The target is a DUF4352 domain-containing protein from a Sphingobacteriaceae bacterium, possibly a single domain of the full protein. The binder is a 116-residue nanobody.

Target sequence: MIPDSVTFSNHKVVLSIKNIKAKDVFNQPENDTSIEITYNLEVTNNDTINGKYIFINPKNFRLVLDNHHKLTHAFYNASGADPQSTTTSVGNIFNLPAKTKPVALDLFFADSVARVKINFK

Starting nanobody: EVQLVESGGGLVQAGGSLRLFCAASGFTVSSYLIAWLRQAPGKRREWVALINPDGSIQYADSVKDRFTISRDNAKNTVSLQMNSLKPEDTAIYFCAREAGLFDLLWGQGTQVTVSS

Computed backbone of the complex, before any changes:
């Protein structure tokens, strides 16, 4: 897995998707294998010292699969940063059905969306 | 029009409890993410608790198991029960609603002072 940083261009806010990990999870009751994807969300606020506090709730991010379905998080944590600071939220998790692969993460921002392509080796 | 008004702040001894209230007007609290944030003197702002429209809740690690966020849809309020208070909990506490791109709509804040 290749961790990529994503720059969402408001010129002052950098969202970085880091430490992406994937592991197969065997589900005893269902007798199948699902895939757990975890990542860290790093928020950097490059605004001037008197700028706004930035708040990110990844609840509305969607993991895009190779079958074109989009998933919501199993777990997620909000993050926020004052100007000239960086914060990181951990424990952001997607659970994928067996035999699927993630291809992108859709980052929703009000009425717009940015798509981060996820490349497997 | 759209407002958030905090109340319930005050002076309390360490180990004590305090309940903050956030009254919303101009919108329905159950339709938006509502958060409590705080800022101590000379420190960066930090979120401490939030409740999503679907009722799911998150807490910052520093307040987990001591603070409880709740929502009263009939009164259109959100509250924060703060137990086992420590001097490091001293701050201005803000109620905020999710708004626009990366943005929050803030109340004016209420002071909480925890003395040793």
């Amino acid at each position: 897995m290749i961790p990529d940083s994503v720059t969402f261009s408001n010129h002052k806010v950098v969202l970085s998707i880091k430490n992406i990990k994937a592991k197969d999870v065997f589900n005893q009751p269902e007798n199948d294998t699902s895939i757990e994807i975890t990542y860290n969300l790093e928020v950097t606020n490059n605004d001037t010292i008197n700028g706004k506090y930035i708040f990110i709730n990844p609840k509305n991010f969607r993991l895009v699969l190779d079958n074109h379905h989009k998933l919501t998080h199993a777990f997620y944590n909000a993050s926020g940063a004052d100007p000239q600071s960086t914060t990181t939220s951990v424990g952001n998790i997607f659970n994928l059905p067996a035999k699927t692969k993630p291809v992108a993460l859709d980052l929703f921002f009000a009425d717009s969306v940015a798509r981060v392509k996820i490349n497997f080796k | 029009e759209v407002q958030l008004v905090e109340s319930g702040g005050g002076l309390v001894q360490a180990g004590g409890s305090l309940r903050l209230f956030c009254a919303a007007s101009g919108f329905t609290v159950s339709s938006y993410l509502i958060a409590w944030l705080r800022q101590a003197p000379g420190k960066r702002r930090e979120w401490v608790a939030l409740i999503n429209p679907d009722g799911s809740i998150q807490y910052a690690d520093s307040v987990k198991d001591r603070f409880t966020i709740s929502r009263d849809n009939a009164k259109n309020t959100v509250s924060l029960q703060m137990n086992s208070l420590k001097p490091e909990d001293t701050a201005i506490y803000f109620c905020a609603r999710e708004a626009g791109l990366f943005d929050l709509l803030w109340g004016q804040g209420t002071q909480v002072t925890v003395s040793s």

The site centres on the target's stretch from K52 to K59, which includes the aromatic Y53 and F55. Around it lie the hydrophobic strand residues V13, L15 and F109, and loops carrying Y76, A78 and D82. The nanobody meets this surface with all three CDRs and part of its framework.

Residues are numbered sequentially along each chain, not by an antibody scheme. All structures and binding effects described here are computed, and none has been measured. Each mutant is made from, and compared with, the baseline, meaning the best design up to that point.

## Mutant 1: D54->S

The binder's D54, in CDR2, forms a salt bridge with the target's K59. Serine here ranks worse, so the starting design stays the baseline. S54 makes no steady contact, and the binder's N52 also stops packing on K59. A short, neutral side chain probably cannot hold the lysine as the carboxylate does.

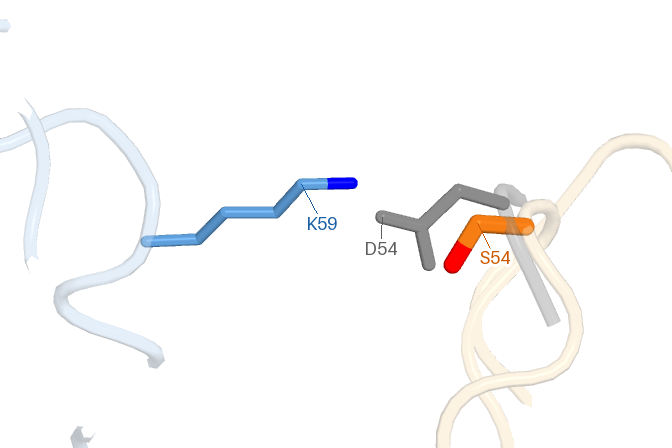
D54->S beside the target's K59, with the old side chain gray, the new one orange and target residues blue. Dashes in these pictures mark polar contacts in a single prediction; the text follows the consensus of the predictions, so the two can differ.

## Mutant 2: L33->F + F102->M

In CDR1, L33 packs on the target's F55 and N57. In CDR3, F102 lies against the target's V13, L15, I54, I56 and F109, and shares a backbone hydrogen bond with F55.

The pair is predicted to improve binding, and both edits enter the baseline. F33 keeps the leucine's partners. M102 keeps the hydrophobic patch and reaches the target's N10, though the backbone bond is not seen in this model. Flexible methionine may fit the patch more easily, but the gain cannot be assigned to either edit.

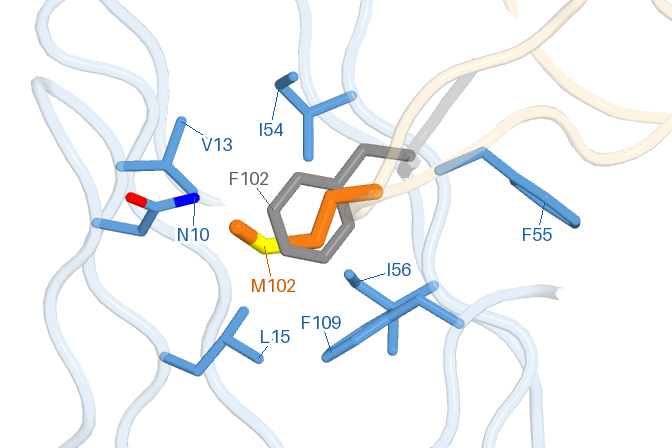
F102->M among the target's N10, V13, L15, I54, F55, I56 and F109.

## Mutant 3: Q58->H + D103->M

The binder's Q58, in CDR2, packs on the target's Y76 and hydrogen-bonds to the backbone of Y76 and A78. D103, in CDR3, forms a salt bridge with the target's K52.

This mutant ranks far worse. H58 still packs and bonds with Y76 but loses A78, while M103 only grazes the target's Y53. The framework's R44 and R45 also lose contacts with the target's Q84 and D82. Removing the charge pair is a plausible cause, though histidine may contribute.

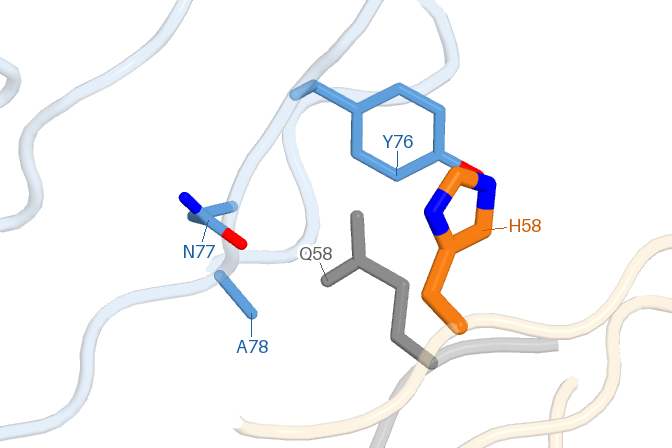
Q58->H beside the target's Y76, N77 and A78.

## Mutant 4: L101->E + L104->I

Both leucines belong to CDR3: L101 packs on the target's N10 and F109, and L104 on its Y53 and F55. Predicted binding is greatly impaired, and the model cannot place the binder reliably. With no contacts to read, the cause is uncertain. Glutamate may be unwelcome near the target's F109 and acidic D111, or isoleucine's branching may fit the aromatic rings poorly.

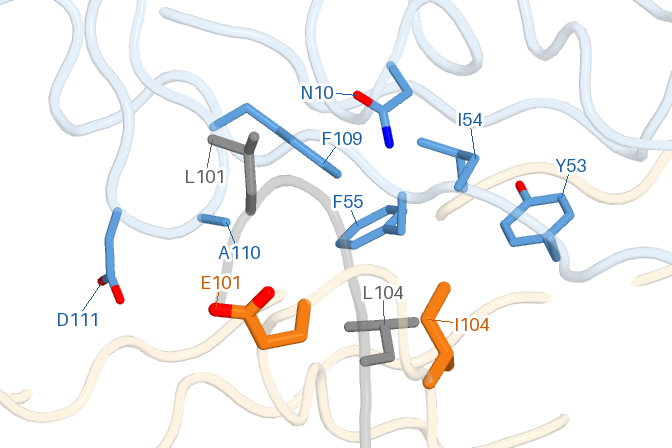
L101->E + L104->I near the target's N10, Y53, I54, F55, F109, A110 and D111.

## Mutant 5: F33->L + D103->E

The binder's F33, on the target's F55 and N57, reverts to leucine, and D103, paired with the target's K52, becomes a longer acid. The ranking is about unchanged, and the baseline stays. L33 packs on the same residues and E103 keeps the salt bridge. Both positions seem to tolerate conservative edits, which hints that M102 mattered more in mutant 2.

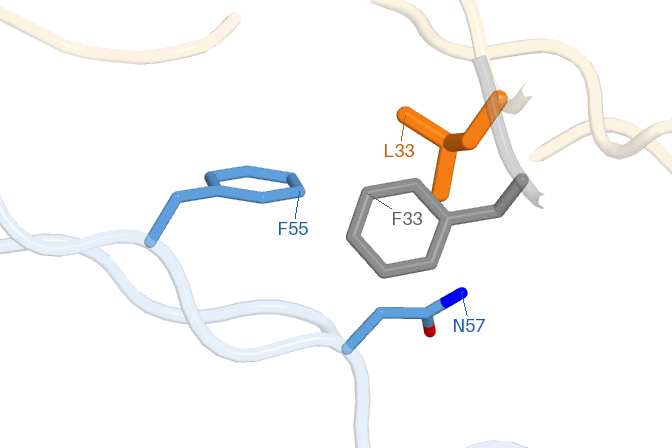
F33->L against the target's F55 and N57.

## Mutant 6: F33->L + L104->M

The same reversion over the target's F55 and N57 now accompanies an edit to L104, which touches the target's Y53 and F55. The combination ranks worse. L33 keeps its partners, but M104 loses Y53, and the binder's M102 loses the target's L15 and F109. Since the reversion was tolerated in mutant 5, the likelier cause is M104 unsettling CDR3.

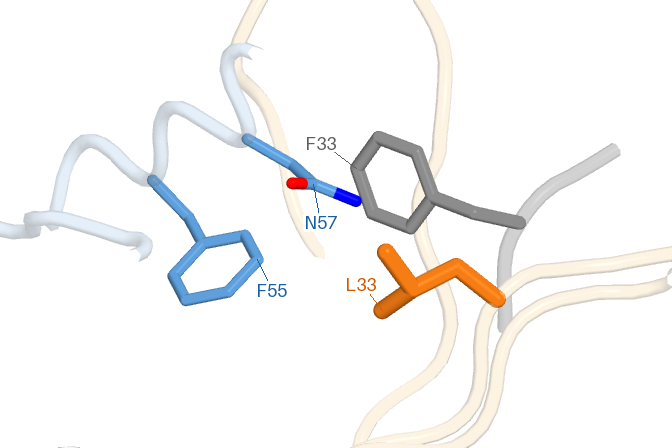
F33->L with the target's F55 and N57.

## Mutant 7: N52->L + D103->E

The binder's N52, in CDR2, hydrogen-bonds to the target's N57 and Y76 and packs on K59. D103 pairs with the target's K52.

Together the edits are predicted to impair binding. E103 again keeps the salt bridge, whereas L52 retains only the packing on K59, and the binder's F33 loses N57. Leucine is close to asparagine in size but has no amide, so the missing hydrogen bonds are the likely cost.

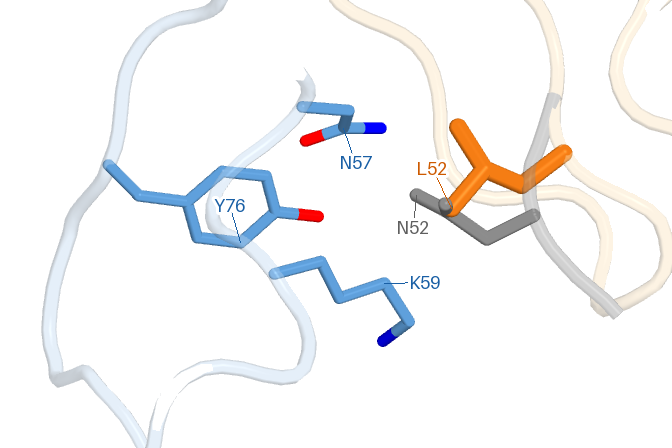
N52->L among the target's N57, K59 and Y76.

## Mutant 8: D54->H

Histidine replaces the binder aspartate that pairs with the target's K59. The mutant ranks far worse, and the pose shifts. H54 packs on the target's F75 instead, while the binder's W47, N52 and Q58 lose their packing on A78, K59 and Y76, respectively. Together with the serine result, this suggests that the charge pair helps hold CDR2 in place.

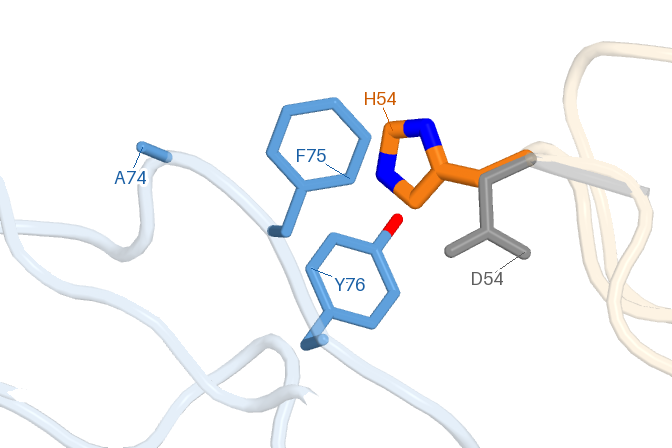
D54->H near the target's A74, F75 and Y76, with the old binder laid onto the new pose.

## Mutant 9: L50->R + S56->T

In CDR2, L50 packs on the target's F55 and N57, while S56 just brushes its K59 and Y76. The ranking is far worse, and no dependable pose emerges. A long, charged arginine probably suits the space against F55 poorly, although the milder threonine edit is not tested separately.

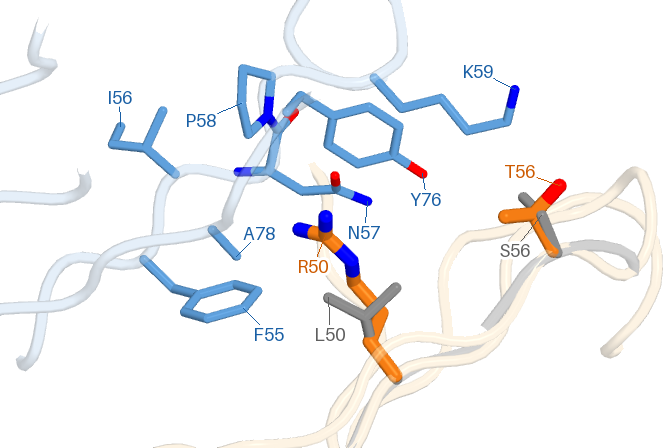
L50->R + S56->T laid onto the earlier design's pose, near the target's F55 to K59, Y76 and A78.

## Mutant 10: D103->P

Proline replaces the CDR3 acid that pairs with the target's K52, and is predicted to impair binding severely. P103 packs on the target's K52, Y53 and I54, but the salt bridge is gone, and the binder's R44 and R45 lose contacts around the target's D82. The added packing does not compensate, probably because proline both removes the charge and constrains the loop.

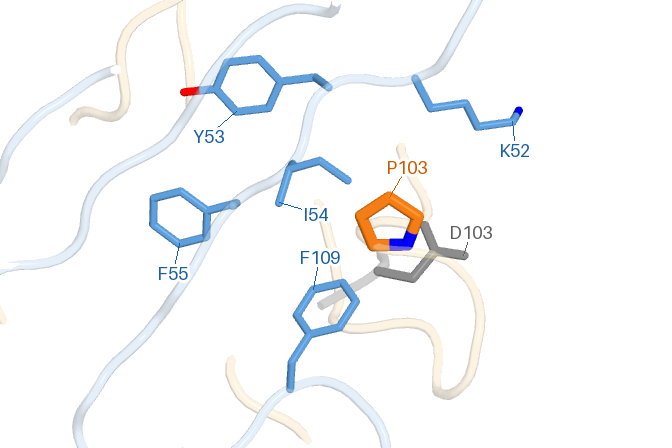
D103->P beside the target's K52, Y53, I54, F55 and F109.

## Mutant 11: F33->S + D54->W

The binder's F33 covers the target's F55 and N57, and D54 pairs with its K59. This mutant ranks far worse and yields no trustworthy complex. Either edit could be responsible: serine offers little hydrophobic surface, and tryptophan puts a bulky neutral ring where other losses of the acid have already ranked worse.

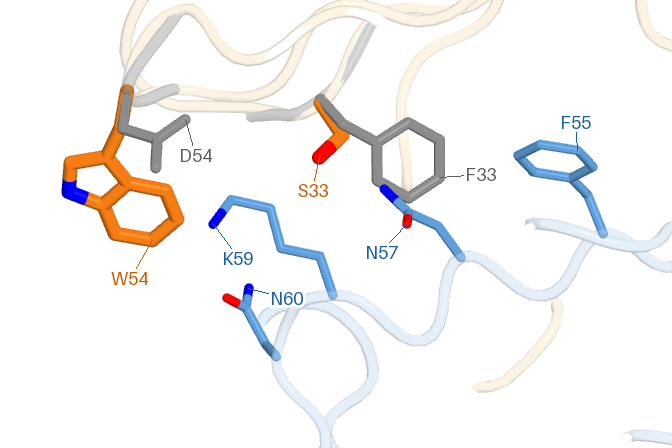
F33->S + D54->W laid onto the earlier design's pose, near the target's F55, N57, K59 and N60.

## Mutant 12: L104->F

The binder's L104 rests on the target's Y53 and F55. With phenylalanine there, predicted binding is sharply impaired. F104 keeps F55 but loses Y53, as methionine did, and the framework's R44 and R45 lose contacts with the target's D82, Q84 and S85. Shape seems to matter beyond hydrophobicity, with leucine best able to meet both rings.

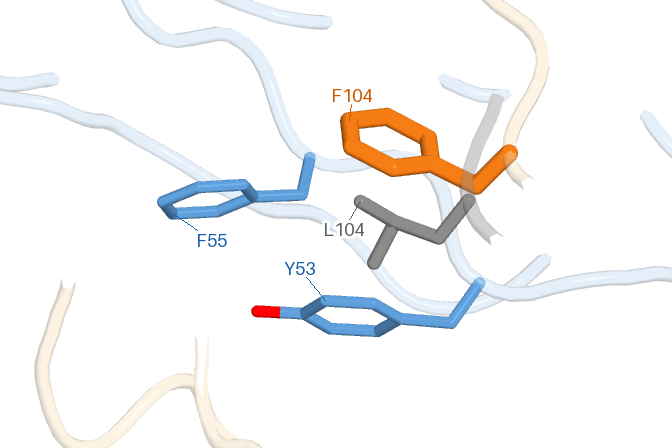
L104->F beside the target's Y53 and F55.

## Mutant 13: E98->I + L101->I

In CDR3, E98 packs on the target's A110, and L101 on its N10 and F109. The double isoleucine mutant ranks far worse. I98 moves onto the target's F55, which the binder's F33 loses. I101 contacts the target's V13, I54, I56 and F109 and bonds to the F55 backbone, much as F102 originally did. CDR3 appears to have rearranged, with the new contacts displacing useful old ones.

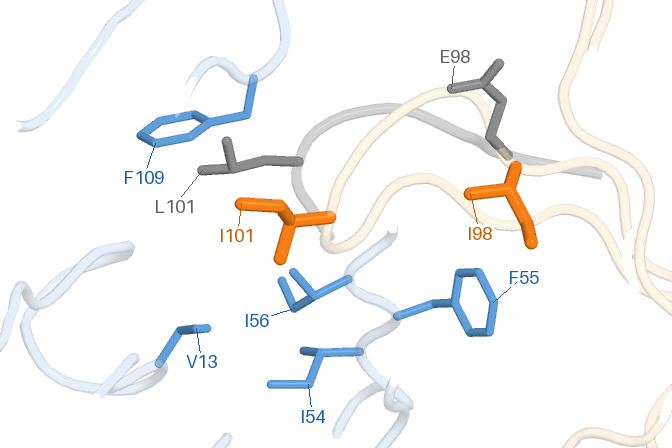
E98->I + L101->I near the target's V13, I54, F55, I56 and F109, with the old binder laid onto the new pose.

## Mutant 14: N52->L + S56->F

The binder's N52 hydrogen-bonds to the target's N57 and Y76, and S56 makes only glancing contact with K59 and Y76. The pair ranks far worse. L52 again loses both hydrogen bonds, and F56 packs on Y76 without making up for them. The drop exceeds that of mutant 7, so the ring may add a cost of its own.

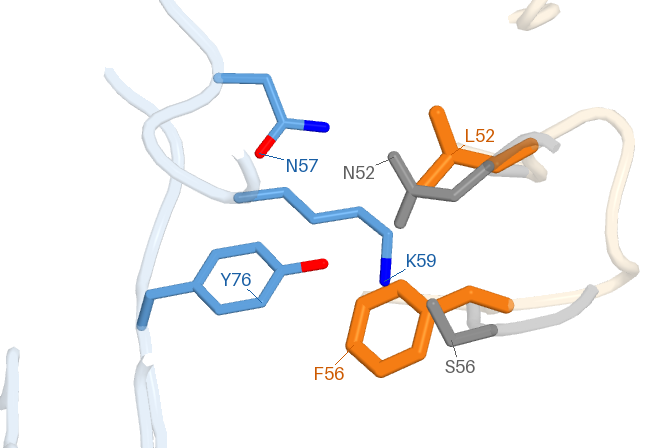
N52->L + S56->F beside the target's N57, K59 and Y76.

## Mutant 15: G100->V + L101->Q

In CDR3, G100 scarcely meets the target's F109 and A110, while L101 packs on N10 and F109. These edits are predicted to improve binding, and both join the baseline.

V100 packs on the target's D111, and Q101 makes a backbone hydrogen bond to it. The binder's W47 gains a bond to the target's A78 backbone, although M102 loses N10 and L15, and Q58 loses its bond to Y76. The loop may sit better against D111, with valine limiting its flexibility, but neither edit is isolated.

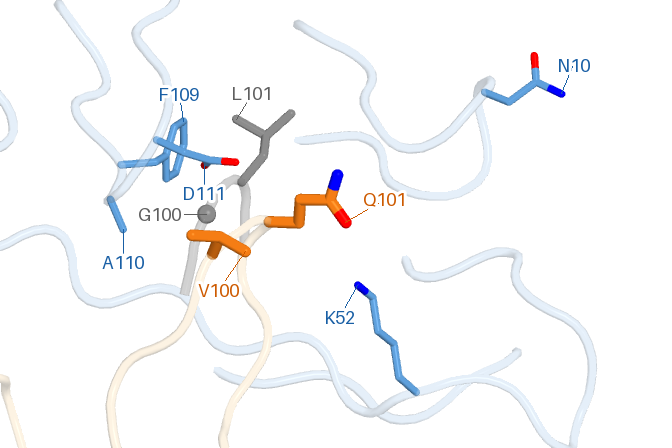
G100->V + L101->Q near the target's N10, K52, F109, A110 and D111.

## Mutant 16: Q58->I

In the current baseline, the binder's Q58 hydrogen-bonds to the target's N57 and A78 backbone and packs on Y76 and N77. Isoleucine ranks better and is carried forward. I58 gives up the hydrogen bonds and packs on Y76, N77 and A78, while the framework's L37 gains the target's F55. Glutamine's bonds vary between models, so they may be worth less than a compact nonpolar fit.

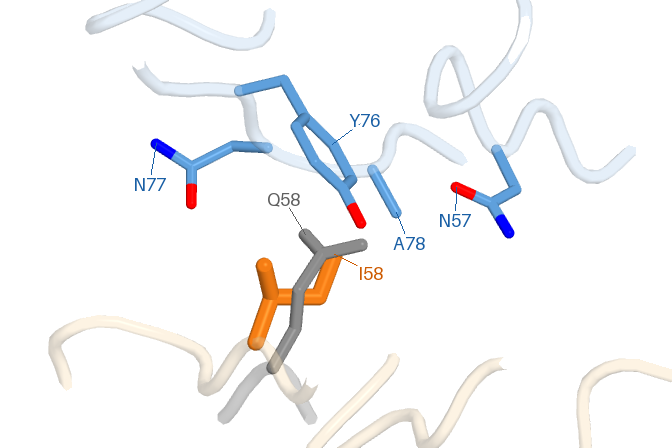
Q58->I among the target's N57, Y76, N77 and A78.

## Mutant 17: F33->G + L50->D

The binder's F33 and L50 both pack on the target's F55 and N57. Replacing them ranks far worse, leaves no credible pose, and is not kept. Glycine removes a side chain and aspartate brings a charge next to the F55 ring, so together they probably dismantle its hydrophobic cover.

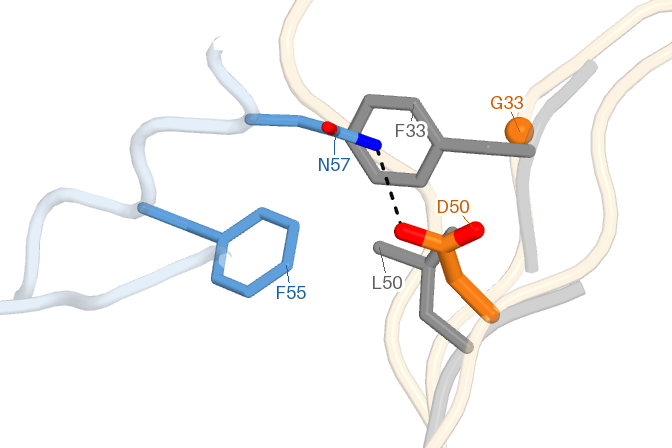
F33->G + L50->D by the target's F55 and N57.

## What the predictions favor

The best design is mutant 16, carrying L33->F + Q58->I + G100->V + L101->Q + F102->M. It ranks far better than the start, and its interface is predicted with confidence.

Final nanobody: EVQLVESGGGLVQAGGSLRLFCAASGFTVSSYFIAWLRQAPGKRREWVALINPDGSIIYADSVKDRFTISRDNAKNTVSLQMNSLKPEDTAIYFCAREAVQMDLLWGQGTQVTVSS

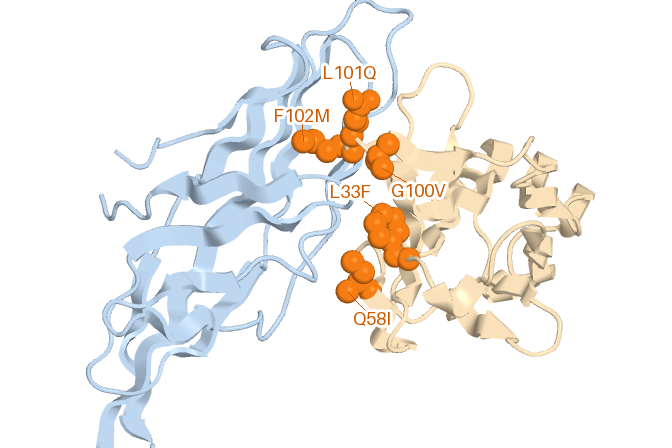
The final complex, with the target pale blue, the binder pale orange and the side chains that differ from the start as orange spheres.

The predictions favor hydrophobic cover for the target's Y53 and F55. Phenylalanine or leucine serves at binder position 33, alongside leucines at 50 and 104 and the framework's L37, W47 and W106. The binder's M102 fills the neighboring patch, in the final model the target's F8, L15, I54, I56 and F109, and makes a backbone bond with F55. Isoleucine suits binder position 58 against the target's Y76 to A78, and V100 with Q101 suits the loop at its D111.

Polar partners are favored around this core: the binder's N52 for the target's N57 and Y76, D54 for K59, and the unedited R45 for D82. An acid is also preferred at binder position 103, beside the target's K52, although the final model shows packing there without the salt bridge.

The edits to avoid are those that remove these acids or the amide of N52, or reshape L104. Mutants with very small residues at binder position 33 or charges at 50 also fare badly, though always with a second edit present. Extra hydrophobic contact is not favored when it displaces CDR3 or loosens the framework's hold near the target's D82.